Client: The target is a bacterial sugar metabolism transcriptional regulator, or possibly one domain of it. The site spans helices, strands and loops, mixing charged and nonpolar side chains.

Its sequence is: MILSDLRDYLKAKKTVTLNELVIHFEMDGDALRGMLVKWIKKGKVRQLAVGSDCGTTCTKCDPTLTEFYEWKEEQVKDIKTNA

The starting antibody Fv is: VH: QVQLPESGPRLVKPSETLSLTCSVSGELSSFERYYWTWIRQHPGKGLEWIGNINYSGSTNYSPSLKTRLTISIDTSKNQFYLRLNSATAADTAVYYCARHQKVFLPPGETISLKMVWGQGTTVTVSS VL: DIVMTQSPLSLPVTPGEPASISCRSSQSLVHSNNINLLDWYLQKPGQSPQLLIYLARIRDSGVPDRFSGSGSGTYFTLKISRVEAEDVGVYYCMQSLQFPYTFGQGTKVEIK

How should I read the substitutions?

Consultant: Every structure and change in binding here is a computational prediction, with no measurement behind it. Each step is compared with the parent sequence, the best design so far. Binder residues carry HC or LC, for heavy or light chain, and all others are the target's. Numbering runs sequentially along each chain rather than following an antibody scheme.

Client: The first step is HC Gln101→Ser, in CDR-H3. The glutamine hydrogen-bonds to both the backbone and side chain of target Thr15. What happens?

Consultant: It scores below the parent sequence and is dropped. There is no reliable pose to inspect, but serine is probably too short to make both bonds.

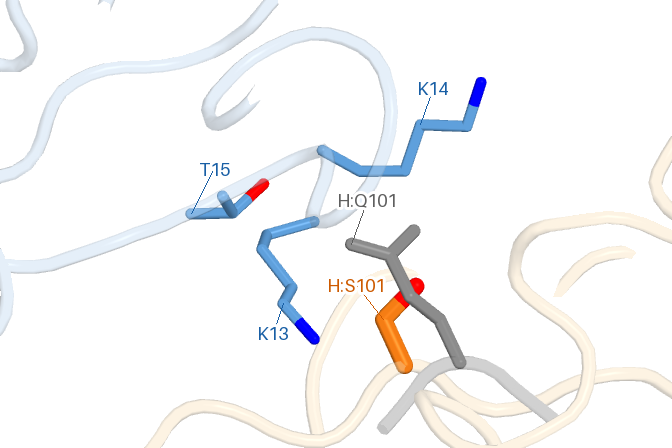
HC Gln101→Ser, with the old side chain in gray, the new one in orange, and target Lys13, Lys14 and Thr15 in blue. Here and below, any dashes link polar atoms that lie close in one sampled model; the text follows the consensus of the predictions, so the two can differ.

Client: What about LC Arg59→Pro, in CDR-L2? The arginine's backbone hydrogen-bonds to target Arg46.

Consultant: The prediction is essentially unchanged, so arginine stays. Proline keeps the same backbone bond, which suggests that the side chain matters little to this contact.

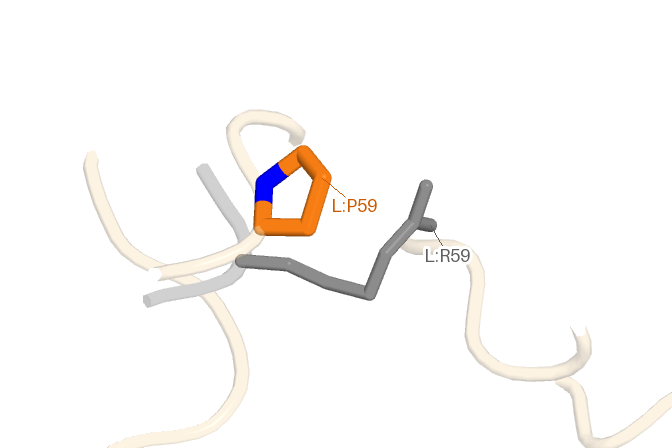
LC Arg59→Pro, with no target residue near enough to draw.

Client: Next is LC Asn34→Gly, in CDR-L1, where the asparagine has no lasting contact with the target.

Consultant: This is predicted to stabilize the complex, and it joins the parent sequence. Glycine forms a backbone-to-backbone hydrogen bond with target Asp53. Nearby, LC Asn33 gains a hydrogen bond to the Leu65 backbone, and LC Ile35 settles against Thr66. Glycine's conformational freedom may let the whole loop fit more closely.

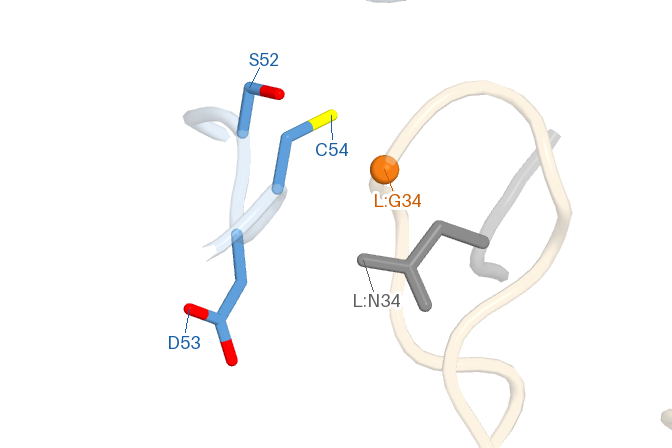
LC Asn34→Gly beside target Ser52, Asp53 and Cys54.

Client: And LC Asn33→Asp? That asparagine rests against target Leu65 and hydrogen-bonds to its backbone.

Consultant: It comes out behind in the prediction, so asparagine remains. The variant's pose is uncertain, but aspartate lacks the amide that can donate a hydrogen bond to a backbone carbonyl. Placing a charge against leucine may add to the cost.

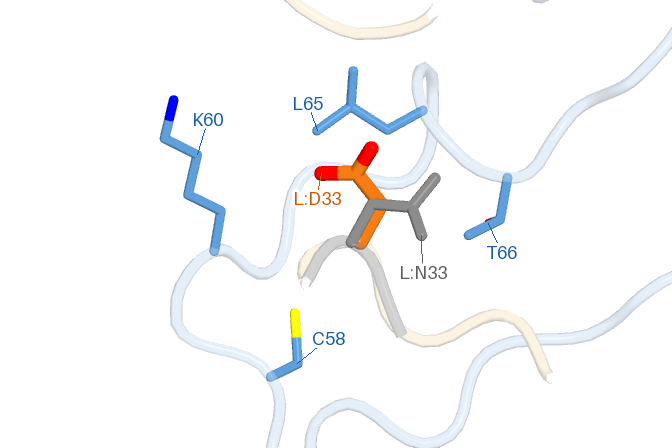
LC Asn33→Asp with target Cys58, Lys60, Leu65 and Thr66.

Client: How does LC Ile58→Arg fare? This CDR-L2 isoleucine lies against target Leu48, Ala49 and Val50.

Consultant: It is expected to reduce affinity sharply and is discarded. No dependable pose emerges. Those three residues form a nonpolar patch, which likely suits a compact hydrocarbon far better than a long, charged side chain that is costly to strip of water.

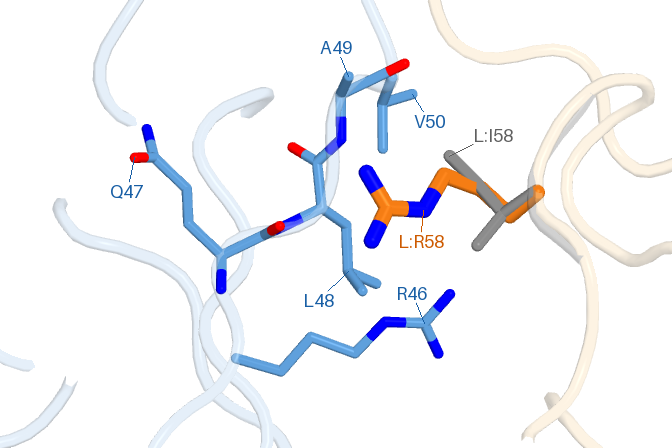
LC Ile58→Arg laid onto the earlier design's pose, with target Arg46, Gln47, Leu48, Ala49 and Val50.

Client: In the same loop comes LC Ser61→Trp. The serine only grazes target Arg46.

Consultant: That scores above the parent sequence and is carried forward. Tryptophan packs against Arg46, Trp71, Lys72 and Glu73, and hydrogen-bonds to Glu70. HC Lys114 also gains a salt bridge with Glu73. The broad ring probably covers surface that serine cannot reach, outweighing two apparent costs: LC Asp60 now sits near the similarly charged Glu73, and LC Asn33 loses its packing against Leu65.

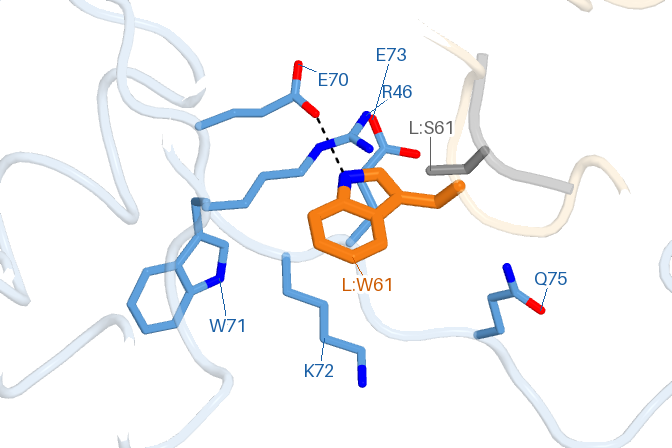
LC Ser61→Trp among target Arg46, Glu70, Trp71, Lys72, Glu73 and Gln75.

Client: What of HC Phe104→Tyr, in CDR-H3? The phenylalanine brushes target Thr17 and Glu20.

Consultant: The two score about level, and phenylalanine stays. Tyrosine makes only glancing contact with Lys13, Thr17 and Glu20, so its hydroxyl seems to add little. Elsewhere, Glu73 loses both its unfavorable closeness to LC Asp60 and its packing with LC Trp61.

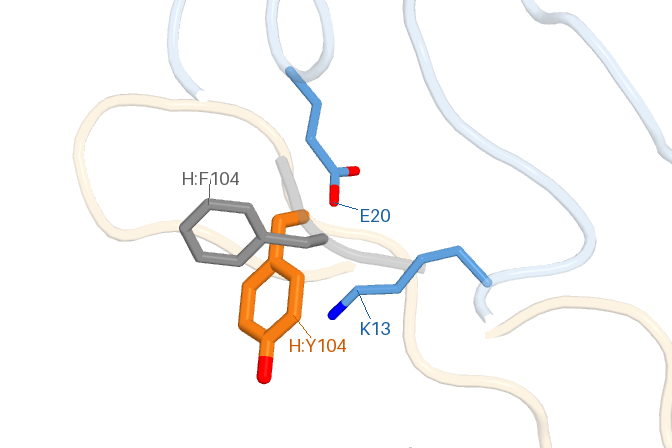
HC Phe104→Tyr near target Lys13 and Glu20.

Client: Then HC Leu113→Ile, also in CDR-H3, where leucine just reaches target Thr15?

Consultant: Predicted binding hardly moves, so it is not adopted. Isoleucine packs against Thr15, and HC Gln101 against Lys14. However, HC Pro106 loses its packing with Asn19, and LC Ser72 its hydrogen bond to Asp53. The gains and losses may cancel.

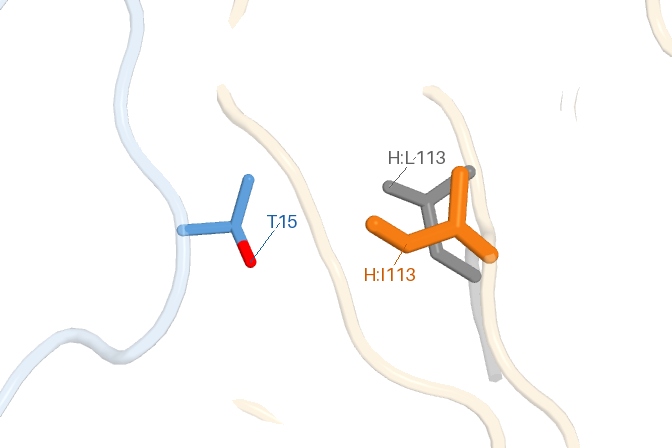
HC Leu113→Ile next to target Thr15.

Client: The next step is HC Pro106→Thr. This CDR-H3 proline sits against Asn19 and Ile23 on a target helix.

Consultant: It is expected to enhance affinity and enters the parent sequence. Threonine packs against Leu65 instead, while HC Pro107 takes over the Ile23 contact. The backbones of HC Phe104 and HC Leu105 gain hydrogen bonds to Thr17 and Asn19, respectively. Removing the rigid ring plausibly lets the loop rearrange and present its backbone to the target.

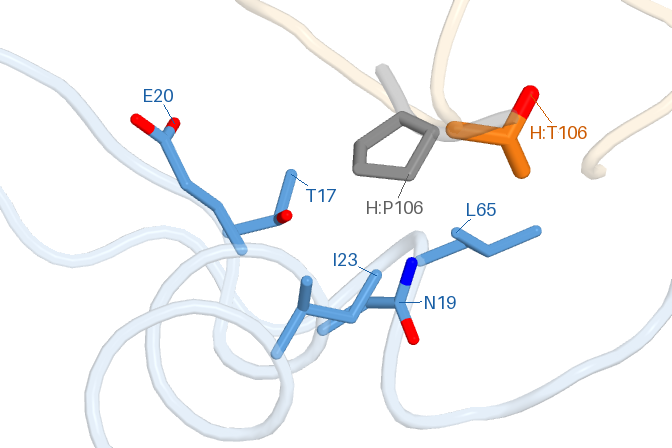
HC Pro106→Thr with target Thr17, Asn19, Glu20, Ile23 and Leu65.

Client: What about HC Arg33→Asn, in CDR-H1? Arginine forms a salt bridge with target Glu20, hydrogen-bonds to the Thr15 backbone, and lies against Lys13, close to its positive charge.

Consultant: Asparagine comes out ahead in the prediction and is kept. It trades those contacts for a hydrogen bond to the Ala12 backbone. HC Phe104 gains packing with Ile23 but loses its bond to Thr17, HC Glu32 loses a salt bridge with Lys13, and HC Val103 comes away from Phe68. Relief of the repulsion at Lys13 may outweigh these losses.

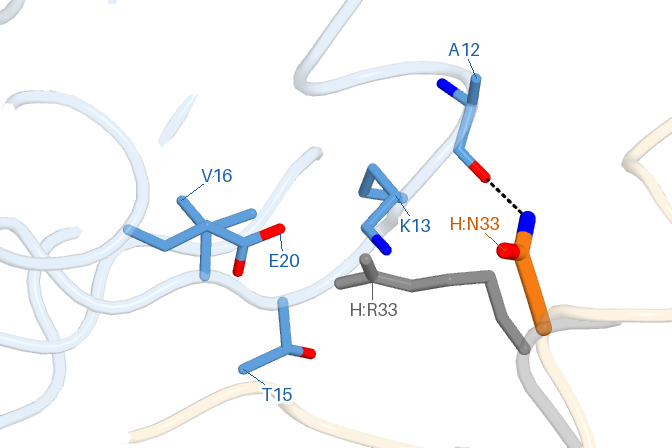
HC Arg33→Asn alongside target Ala12, Lys13, Thr15, Val16 and Glu20.

Client: And HC Gly108→Asp? This CDR-H3 glycine makes no consistent target contact.

Consultant: The prediction is about even, so glycine remains. Aspartate finds no partner either. HC Phe104 regains its backbone bond to Thr17 and yields Ile23 to HC Pro107, while HC Thr106 leaves Leu65, apparently with no net benefit.

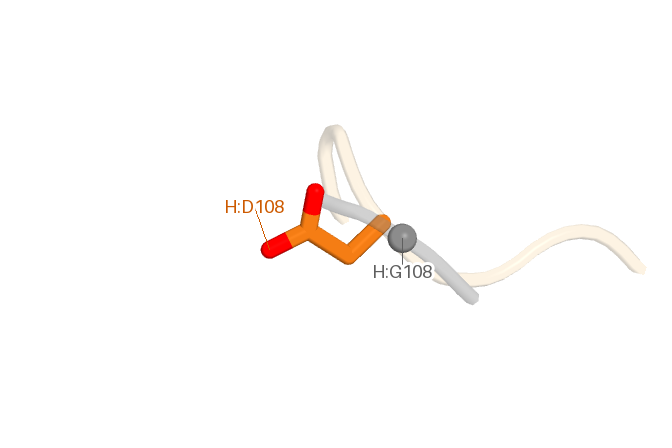
HC Gly108→Asp, with no target residue within drawing range.

Client: How about HC Lys102→Ile, in the same loop? The lysine has no persistent contact with the target.

Consultant: It scores much like the parent sequence, which is retained. Isoleucine does not engage the target either. HC Val103 gains packing with Phe68, and HC Pro107 with Ile23, but these added contacts bring no clear predicted advantage.

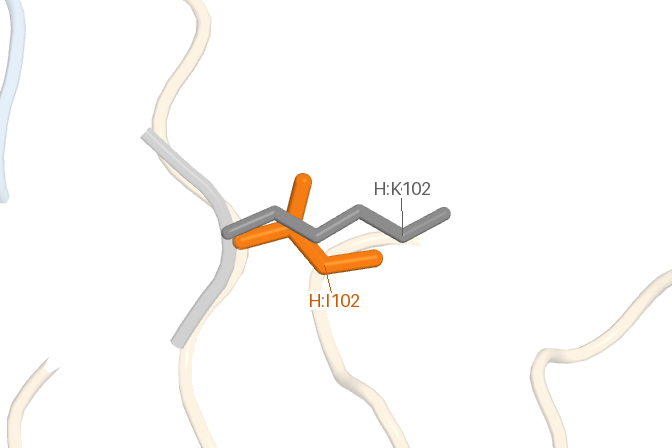
HC Lys102→Ile, with no target residue close enough to show.

Client: Next is LC Trp61→Ser. Tryptophan currently packs against target Arg46, Trp71, Lys72 and Glu73, and hydrogen-bonds to Glu70 and the Trp71 backbone.

Consultant: The reversal is predicted to destabilize the complex, so tryptophan stays. Serine merely skims Arg46, and HC Lys114 loses its packing with Glu70. LC Asp60 no longer crowds Glu70's negative charge, but that relief seems insufficient. The substitutions in both directions point to the value of the large ring.

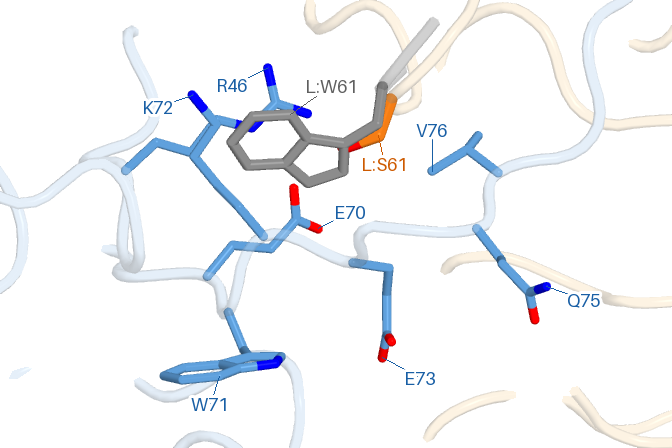
LC Trp61→Ser among target Arg46, Glu70, Trp71, Lys72, Glu73, Gln75 and Val76.

Client: What does HC Phe104→Tyr do in the current parent sequence, where phenylalanine rests against target Glu20 and Ile23?

Consultant: Again the prediction shows no real difference, and it is set aside. Tyrosine keeps the Glu20 contact, and its backbone bonds to Thr17. Ile23 passes to HC Pro107, and HC Thr106 loses Leu65. Either aromatic ring appears acceptable.

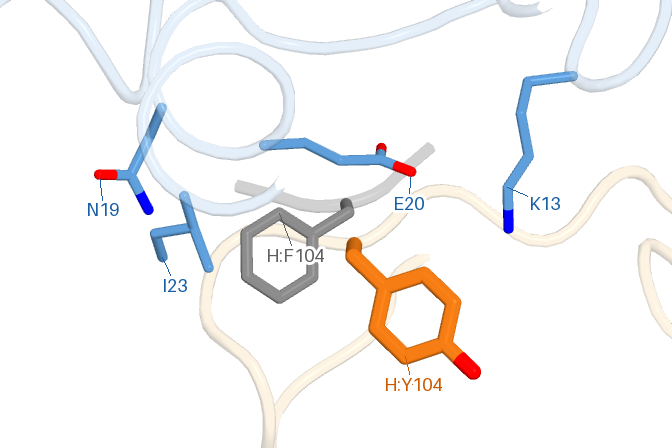
HC Phe104→Tyr with target Lys13, Asn19, Glu20 and Ile23.

Client: And LC Arg57→Lys, in CDR-L2? The arginine leans on target Val50.

Consultant: Expected affinity is about the same, so arginine is retained. Lysine preserves the packing and adds a hydrogen bond to the Val50 backbone. Both have a hydrocarbon stem to lay against valine, and the extra bond may do little more than replace one with water.

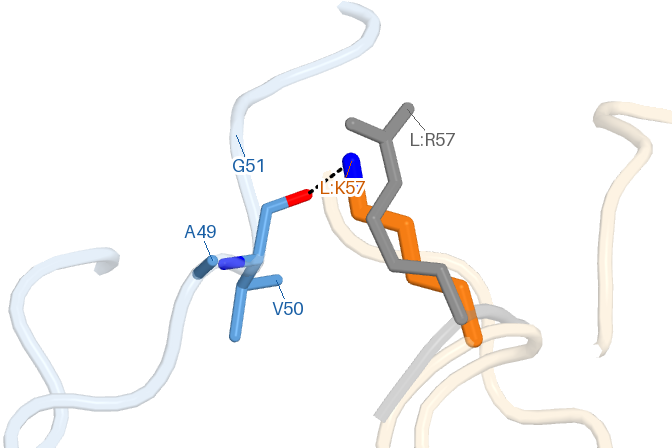
LC Arg57→Lys beside target Ala49, Val50 and Gly51.

Client: What happens with HC Ser29→Asn, in CDR-H1? Serine lightly touches target Ala12 and Lys14.

Consultant: It roughly ties with the parent sequence in the prediction and is not kept. Asparagine holds no stable contact, and HC Val103 loses its packing with Thr15. The serine's light contacts probably contribute little.

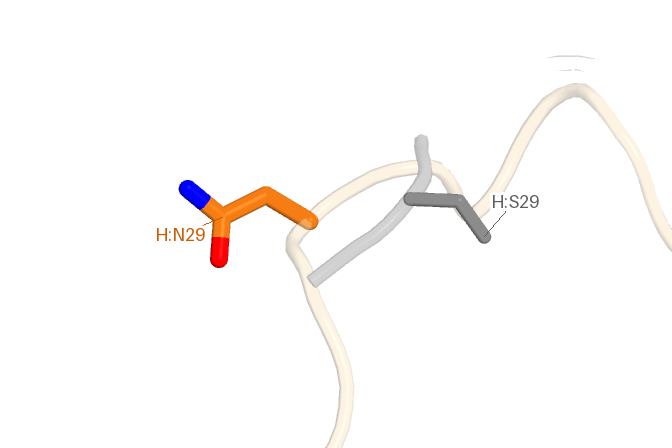
HC Ser29→Asn, with the old binder laid onto the new pose and no target residue near enough to draw.

Client: And HC Ser29→Gly, replacing that same serine at the edge of target Ala12 and Lys14?

Consultant: This is also neutral in the prediction, so serine stays. Glycine has no sustained contact with the target. Since enlarging and removing the side chain give similar results, the position seems peripheral.

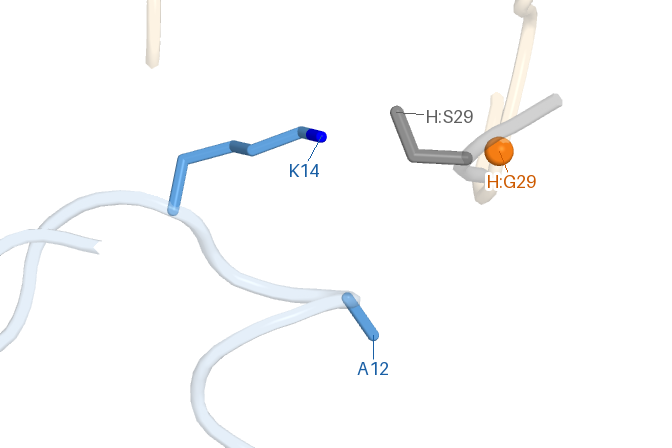
HC Ser29→Gly near target Ala12 and Lys14.

Client: Which design is best overall?

Consultant: It carries HC Arg33→Asn + HC Pro106→Thr + LC Asn34→Gly + LC Ser61→Trp. It scores far above the starting design, and its interface is predicted with confidence.

Its sequence is: VH: QVQLPESGPRLVKPSETLSLTCSVSGELSSFENYYWTWIRQHPGKGLEWIGNINYSGSTNYSPSLKTRLTISIDTSKNQFYLRLNSATAADTAVYYCARHQKVFLTPGETISLKMVWGQGTTVTVSS VL: DIVMTQSPLSLPVTPGEPASISCRSSQSLVHSNGINLLDWYLQKPGQSPQLLIYLARIRDWGVPDRFSGSGSGTYFTLKISRVEAEDVGVYYCMQSLQFPYTFGQGTKVEIK

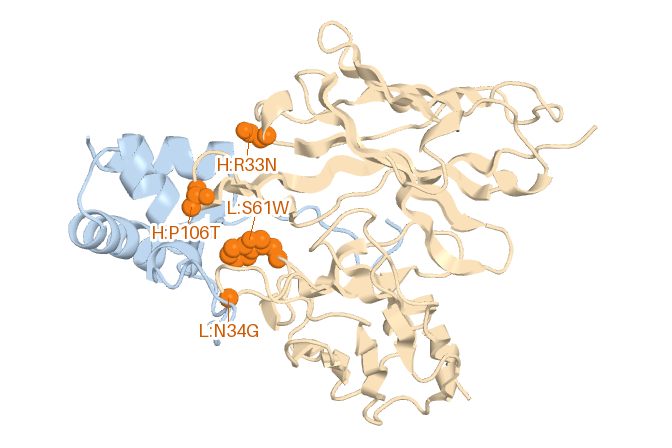
The whole final complex, with the target in pale blue, the binder in pale orange, and side chains that differ from the start as orange spheres.

Client: So what does this target want from a binder?

Consultant: In CDR-L2, the predictions favor a nonpolar side chain, LC Ile58, on the patch from target Leu48 to Val50, and a large aromatic, LC Trp61, across Arg46 and Glu70 to Glu73. They favor neutral amides that can hydrogen-bond to the target's backbone: LC Asn33 at Leu65, HC Asn33 at Ala12, and HC Gln101 along Lys13 to Thr15. They also favor LC Gly34 and HC Thr106, probably because these let their loops make backbone bonds to Asp53 and Asn19.

They argue against arginine at LC 58 above all, and also against aspartate at LC 33, serine at HC 101 or LC 61, and arginine at HC 33 beside target Lys13. The substitutions tried at HC 29, 102, 104, 108 and 113, and at LC 57 and 59, make little predicted difference, even where they add a contact.